# Side-chain changes in a minibinder against a DUF2513 domain-containing protein

The surface covered by the binder was a largely helical face of a DUF2513 domain-containing protein from Gammaproteobacteria, where aromatic and aliphatic side chains lay among charged ones. All structures were computed, and every statement about binding is a prediction from a modelled interface, not a measurement.

Target sequence: MVVNHDCLKCIISAFVSSDKAELSIQELVQEEEVKKYPIEELKFHLNRLSDERWIVSNRANNPYEMYDSTHPAWSVSNWRMSELASQYWEAVNRIAIWEEFKSKTAGESLKFSLELLKGYSKAWIEKKLNESEM

Starting binder, 71 residues: LSNENYTREQVLAYYVYMLRKEARAEGRYITEERYRKALKELNLEELEDMVILQMLATDADVDEFERFVRQ

Predicted starting complex, target first:
């Protein structure tokens, strides 16, 4: 499975739209835009976010545990976004080439995806400057 | 920045300032007129988006923007 930025955006959006500073993963996965994704896709993206420290908890190490069932035991601890997730949210809503971005970053780390987003304006202006010289 | 009432010219002037500062740090000299021509087709919302992306890339903050537009 590779990163689906549509899913990632929905997860981060749940944190951004909340009036609480922190959310449990149990609360997060009940959000309308989040719960439409298959459980395996949610497991994948939550693990990636946690592994790269885009979401963090002071008390839990993992977004869920697998007990002895096919259904994850979602963390009831408080989780919050890190600055990296906030930067992603600020950038991801401001690019014009969403489908190209998703294609270029699907197999990449979240760190690579964020660096590509932050480089968007420079790449765009360099292209425009070169076009005006031609 | 997105929650403030700034003019297109204020945002454009700041964006050109940021781009020229970065270019000089890379040893390049690109005139203000060249940047303004390249950015001519962008509206206020698009320019604000470009400034925010540039601020993220350079760790600039809103205080720098506000100081610039008030001088």
């Amino acid at each position: 499975m590779v990163v689906n930025h549509d899913c990632l955006k929905c997860i981060i959006s749940a944190f951004v739209s909340s009036d609480k500073a922190e959310l449990s993963i149990q609360e997060l996965v009940q959000e309308e835009e989040v719960k439409k994704y298959p459980i395996e896709e949610l497991k994948f993206h939550l693990n990636r976010l946690s592994d790269e420290r885009w979401i963090v908890s002071n008390r839990a190490n993992n977004p869920y545990e697998m007990y002895d069932s096919t259904h994850p035991a979602w963390s009831v601890s408080n989780w919050r976004m890190s600055e990296l997730a906030s930067q992603y949210w600020e950038a991801v809503n401001r690019i014009a080439i969403w489908e190209e971005f998703k294609s270029k970053t699907a197999g990449e780390s979240l760190k690579f995806s964020l660096e590509l987003l932050k480089g968007y304006s420079k790449a765009w202006i360099e292209k425009k400057l070169n076009e005006s010289e031609m | 920045l997105s929650n403030e009432n700034y003019t297109r010219e204020q945002v454009l002037a700041y964006y050109v300032y940021m781009l020229r500062k970065e270019a000089r740090a890379e040893g390049r000299y690109i005139t203000e007129e060249r940047y303004r021509k390249a950015l001519k087709e962008l509206n206020l919302e698009e320019l604000e988006d470009m400034v925010i992306l540039q601020m993220l890339a350079t760790d600039a903050d809103v205080d720098e923007f506000e100081r610039f537009v008030r001088q």

The binder's first two helices met the target from Lys122 to Glu133, while its third covered Tyr120, Ser121 and the region around Ala91. Each trial modified the best design so far, called the reference.

## A38E and D49Y

In the variant with A38E and D49Y, predicted recognition of the target was poorer. Glu38, in helix 2, kept alanine's contact with target Lys128 and added a hydrogen bond to Ser132. Tyr49, in helix 3, hydrogen-bonded to the backbone of target Ala91 but gave up aspartate's salt bridge to Arg94, which also lost contact with binder Ile52. These losses may have outweighed the new bonds, and neither change was kept.

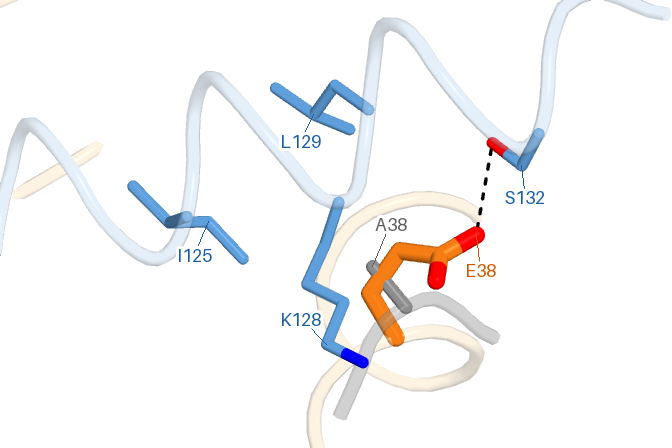
A38E, with the old side chain gray, the new one orange, and target Ile125, Lys128, Leu129 and Ser132 blue. Dashes in these pictures mark polar contacts in a single prediction; the description keeps to bonds found in a majority of the models.

## L42Y and E64D

Provided L42Y and E64D were present, the binder's hold was predicted to tighten, and this variant became the reference. In the loop after helix 2, Leu42 had touched only target Trp124. Tyrosine, longer and tipped with a hydroxyl, also lay against Lys128 and hydrogen-bonded to it. Binder Tyr15 now engaged target Ser121 and Trp124, and binder Ala38 reached Leu129, although the binder's Glu22 and Glu41 lost their salt bridges. Position 64, in helix 4, made no lasting contact, so tyrosine seemed the likelier contributor.

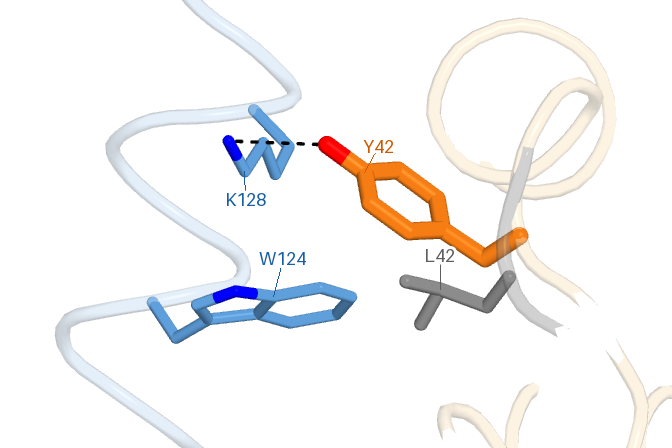
L42Y beside target Trp124 and Lys128.

## Y15Q and R34K

With Y15Q and R34K made, the binder was expected to bind far worse, and both were discarded. Tyr15, in helix 1, had offered a hydrogen bond to target Ser121 and a ring to Trp124, while Arg34, in helix 2, had rested on target Leu129 and Glu133. The variant could not be placed reliably; losing either the ring or arginine's broad charged tip may have been responsible.

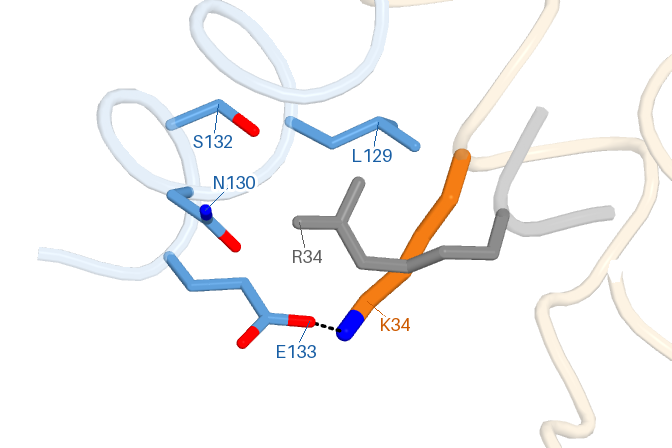
R34K beside target Leu129, Ser132 and Glu133.

## L19W, Y42Q, D49W and L53A

Computationally, the binder carrying L19W, Y42Q, D49W and L53A bound far less favorably than the reference, which was retained. Its placement was uncertain. Tryptophans may have crowded target Ile125 and Arg94, the latter also losing its acidic partner. Glutamine removed the ring beside target Trp124, and alanine was probably too short to span target Ala91, Arg94 and Tyr120 as Leu53 had.

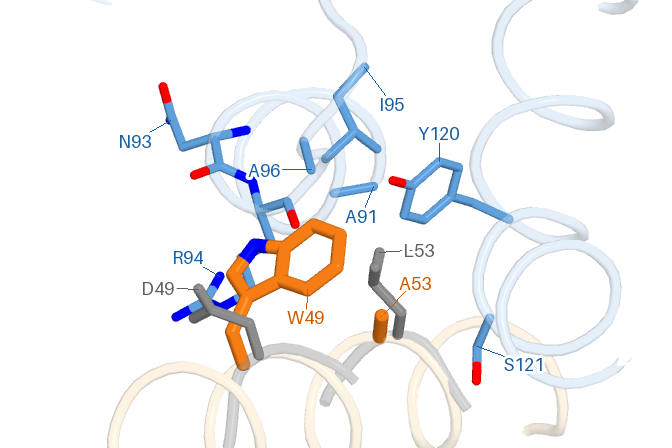
L53A and D49W, laid onto the earlier pose, near target Ala91, Arg94 and Tyr120.

## Q54S

In the Q54S variant, predicted recognition was far poorer, and glutamine stayed. Gln54 had reached from helix 3 to hydrogen-bond with target Ser121. No dependable complex emerged, but because serine is also polar, this lone change suggested that side-chain length mattered.

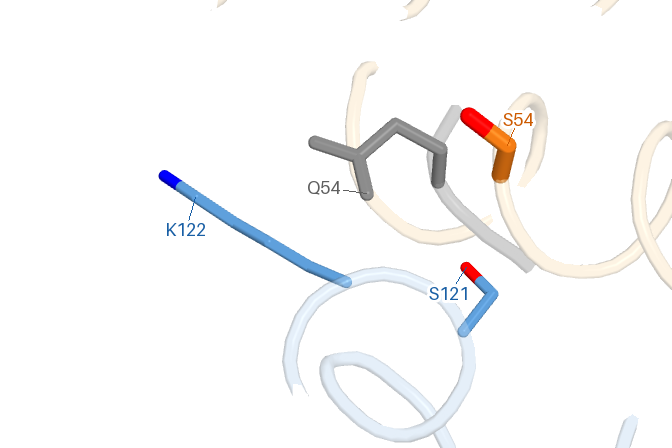
Q54S beside target Ser121 and Lys122.

## E26D and Y35W

With E26D and Y35W present, the modelled hold loosened greatly, and the pair was dropped. Glu26, in helix 1, had formed a salt bridge with target Lys122, and Tyr35, in helix 2, had covered target Ile125 and Leu129. Both changes preserved chemical character, so shorter reach or added bulk may have hurt, though the variant's geometry was unresolved.

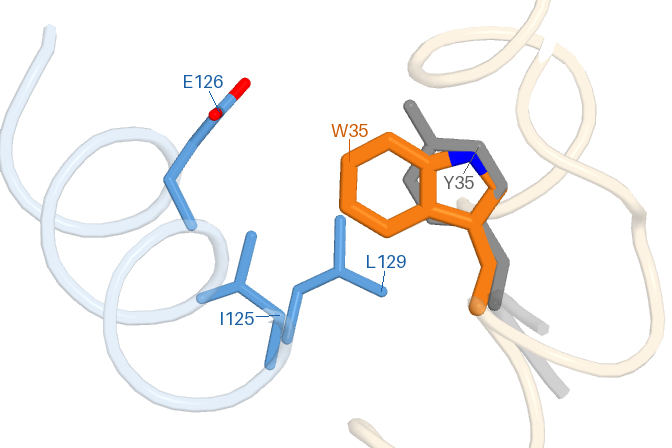
Y35W beside target Ile125, Glu126 and Leu129.

## E26Q, R28H, Q54N and L56Q

Once E26Q, R28H, Q54N and L56Q were made, the binder was predicted to bind far worse, and none was adopted. No clear binding mode remained. Gln26 and the mostly neutral loop residue His28 were unlikely to sustain the salt bridges to target Lys122 and Glu126. Asn54 shortened the amide that had reached target Ser121, and Gln56 replaced a nonpolar partner of target Ala91 with a polar one.

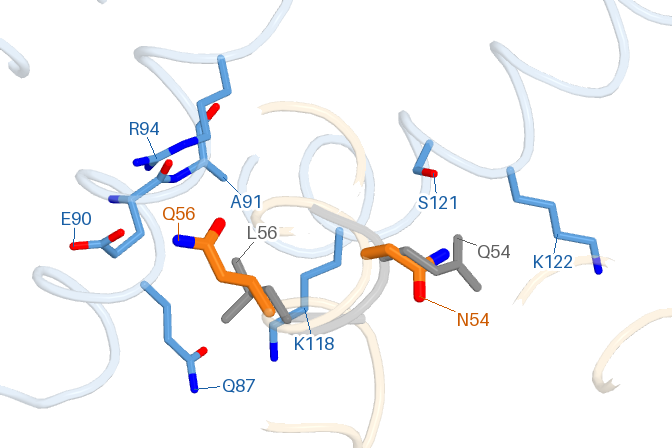
L56Q and Q54N, laid onto the earlier pose, near target Gln87, Ala91 and Ser121.

## E26R, Y35E, L39K and Y42I

In the computation, the binder carrying E26R, Y35E, L39K and Y42I compared very unfavorably with the reference and was set aside. Its orientation was doubtful, but Arg26 could have repelled target Lys122. Glu35 and Lys39 put charges where helix 2 had covered the target's hydrophobic Trp124, Ile125 and Leu129, and Ile42 lacked a hydroxyl for target Lys128.

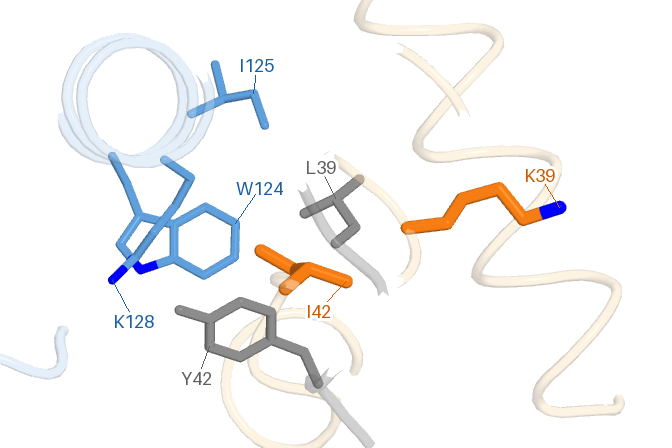
Y42I and L39K, laid onto the earlier pose, near target Trp124, Ile125 and Lys128.

## Y35E and L53K

In the variant with Y35E and L53K, computed recognition was far poorer, so the reference stood. Tyr35 had covered target Ile125 and Leu129, and Leu53 had sat among target Ala91, Arg94 and Tyr120. Burying charge is costly, particularly lysine beside arginine, which may explain why no convincing complex formed.

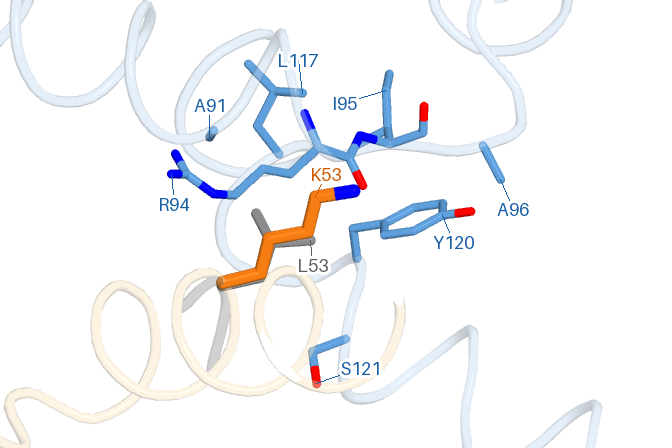
L53K, laid onto the earlier pose, near target Ala91, Arg94 and Tyr120.

## E26L and R34M

With E26L and R34M in place, the hold was expected to loosen sharply, and both were rejected. Leucine could not replace glutamate's salt bridge to target Lys122. Methionine might still have suited target Leu129 but offered no positive charge beside Glu133. Without a trustworthy structure, these explanations remained tentative.

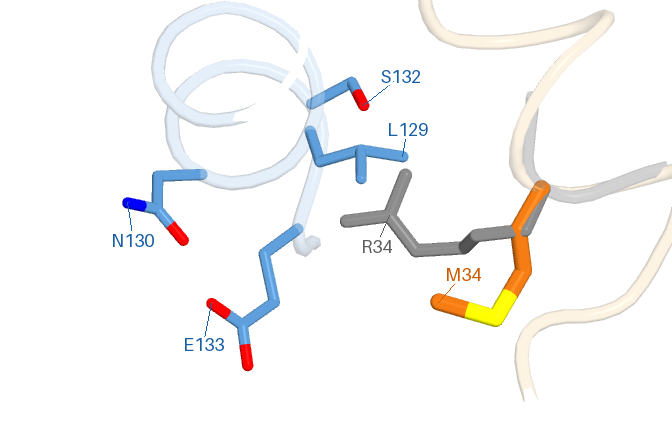
R34M, laid onto the earlier pose, near target Leu129 and Glu133.

## E66K

When E66K was made, the binder was predicted to bind better, and the change entered the reference. Neither glutamate nor lysine at this helix 4 position touched the target consistently. Reversing the charge may have acted indirectly, but the contacts did not explain the gain.

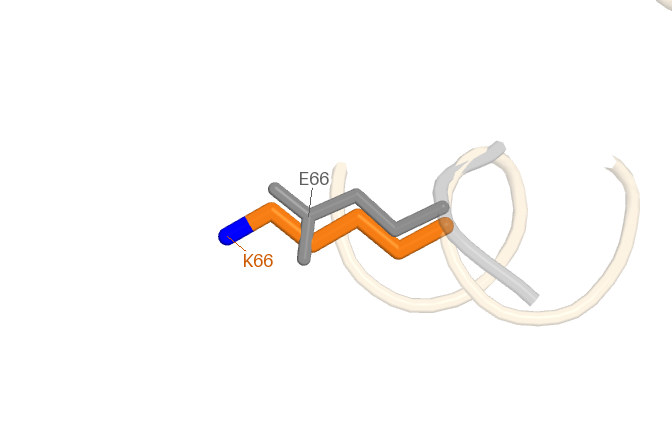
E66K, with no target residue close enough to be drawn.

## Y35M and I52Q

Computationally, the binder carrying Y35M and I52Q fared far worse than the reference and was not pursued. Flexible methionine replaced the ring over target Ile125 and Leu129, and polar glutamine replaced the branched helix 3 side chain against target Arg94. Either could have weakened packing, although the bound arrangement was uncertain.

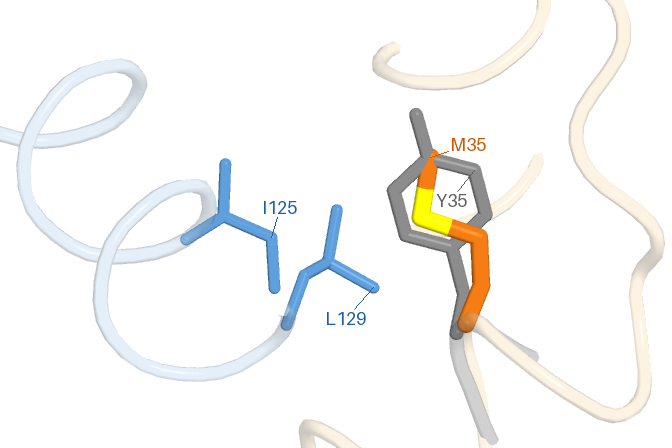
Y35M, laid onto the earlier pose, near target Ile125 and Leu129.

## E26Q and L53W

In the variant with E26Q and L53W, predicted recognition was far poorer, and neither change was retained. Gln26 removed the charge paired with target Lys122, while Trp53 may have overfilled leucine's space among target Ala91, Arg94 and Tyr120. No reliable placement was available to distinguish these effects.

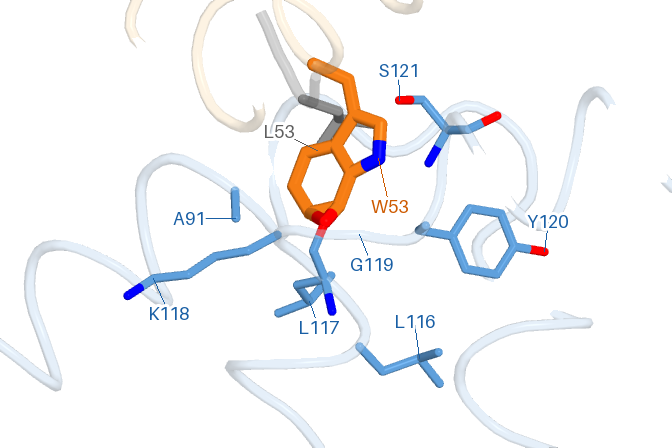
L53W near target Ala91, Leu117 and Tyr120.

## S2G

With S2G present, the modelled hold loosened greatly, so serine stayed. Neither residue at this N-terminal loop position made lasting contact with the target, and the only difference elsewhere was added packing of binder Gln54 against target Ser121. The contacts left the loss unexplained.

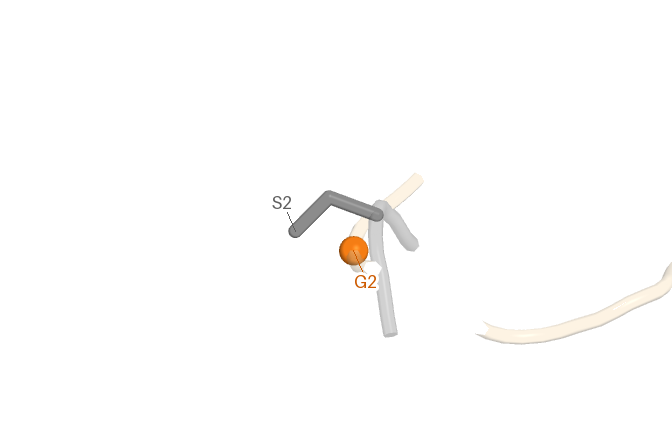
S2G, with no target residue close enough to be drawn.

## Y42L

When Y42L restored the starting residue, the binder was expected to bind far worse, and tyrosine was kept. Leucine still touched target Trp124 but lost both the packing and the hydrogen bond with Lys128. Binder Tyr15 and Ala38 parted from target Trp124 and Leu129, respectively, while binder Glu22 regained its salt bridge to Lys122. Because the binder's Asp64 remained, this reversal isolated the predicted benefit of Tyr42.

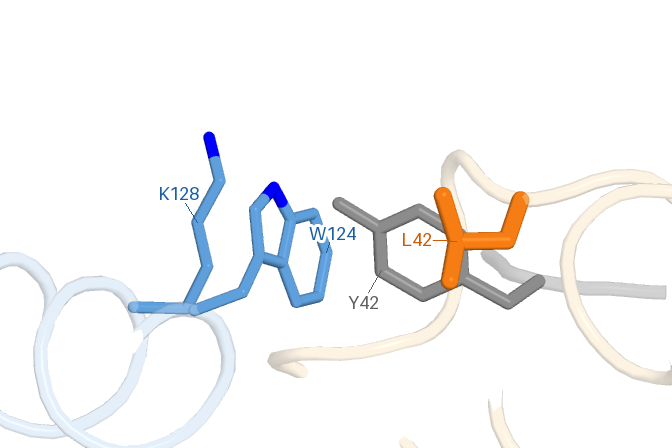
Y42L beside target Trp124 and Lys128.

## N3D, E4K, T31S and T58V

Computationally, the binder carrying N3D, E4K, T31S and T58V bound more favorably than the reference and replaced it. Positions 3, 4 and 31 lay in loops and position 58 in helix 3, none in persistent contact with the target before or after. Binder Leu56 gained packing against target Gln87, perhaps through a small shift of helix 3, but no single change could be credited.

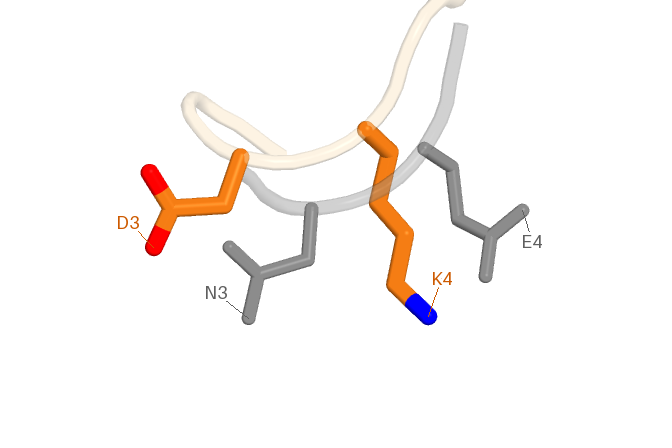
N3D and E4K, with no target residue close enough to be drawn.

## R34K, A38M, M50E and I52E

In the variant with R34K, A38M, M50E and I52E, predicted recognition was far poorer, and the changes were discarded. No well-defined complex resulted. Lys34 may have missed arginine's hydrogen bonds to target Ser132 and the Leu129 backbone, and Met38 may have crowded target Lys128 and Leu129. In helix 3, Glu50 put a charge where methionine had met target Tyr120 and Trp124. Any attraction between Glu52 and target Arg94 evidently did not compensate.

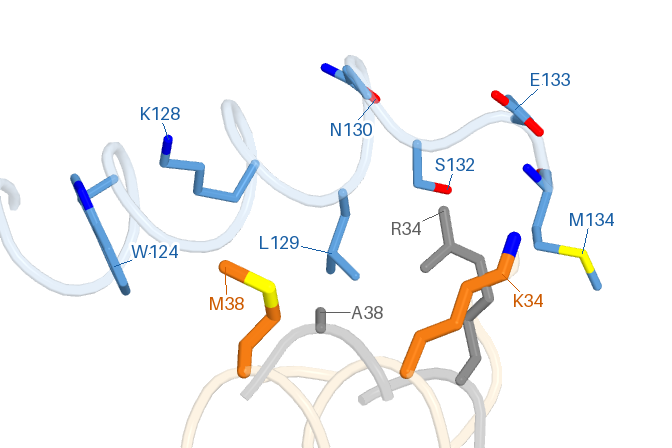
R34K and A38M near target Lys128, Leu129, Ser132 and Glu133.

## The resulting design and the target's preferences

The best design carried N3D, E4K, T31S, L42Y, T58V, E64D and E66K. It was predicted to bind far better than the starting binder, with a confidently modelled interface.

Final sequence: LSDKNYTREQVLAYYVYMLRKEARAEGRYISEERYRKALKEYNLEELEDMVILQMLAVDADVDDFKRFVRQ

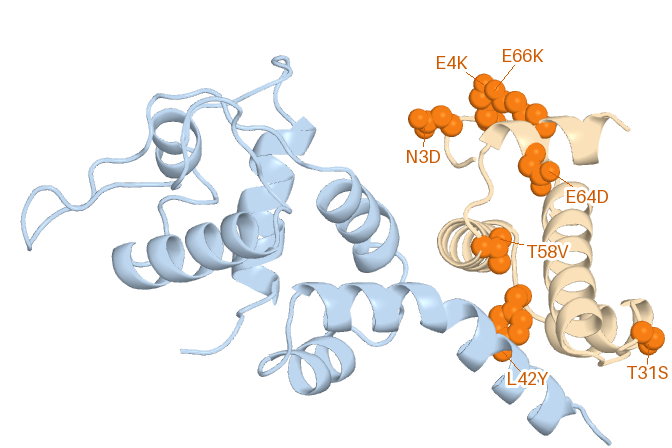
The final complex, with the target pale blue, the binder pale orange and side chains that differ from the start as orange spheres.

The predictions favored a hydrophobic center, with binder Leu19, Tyr35, Leu39 and Met50 over target Tyr120, Trp124, Ile125 and Leu129, and a medium-sized Leu53 beside target Ala91. Among contacting binder residues, single changes supported Tyr42, whose ring and hydroxyl suited target Trp124 and Lys128, and Gln54, long enough to reach target Ser121. Binder Tyr15 likewise combined packing with a hydrogen bond. Around this center, the favored design kept complementary charges: binder Glu22 and Glu26 at target Lys122, Arg28 at Glu126, Arg34 near Glu133, and Asp49 at Arg94.

The predictions disfavored charging or markedly resizing the central side chains, shortening polar ones and removing the acids at binder positions 26 and 49, although most of that evidence came from combined changes.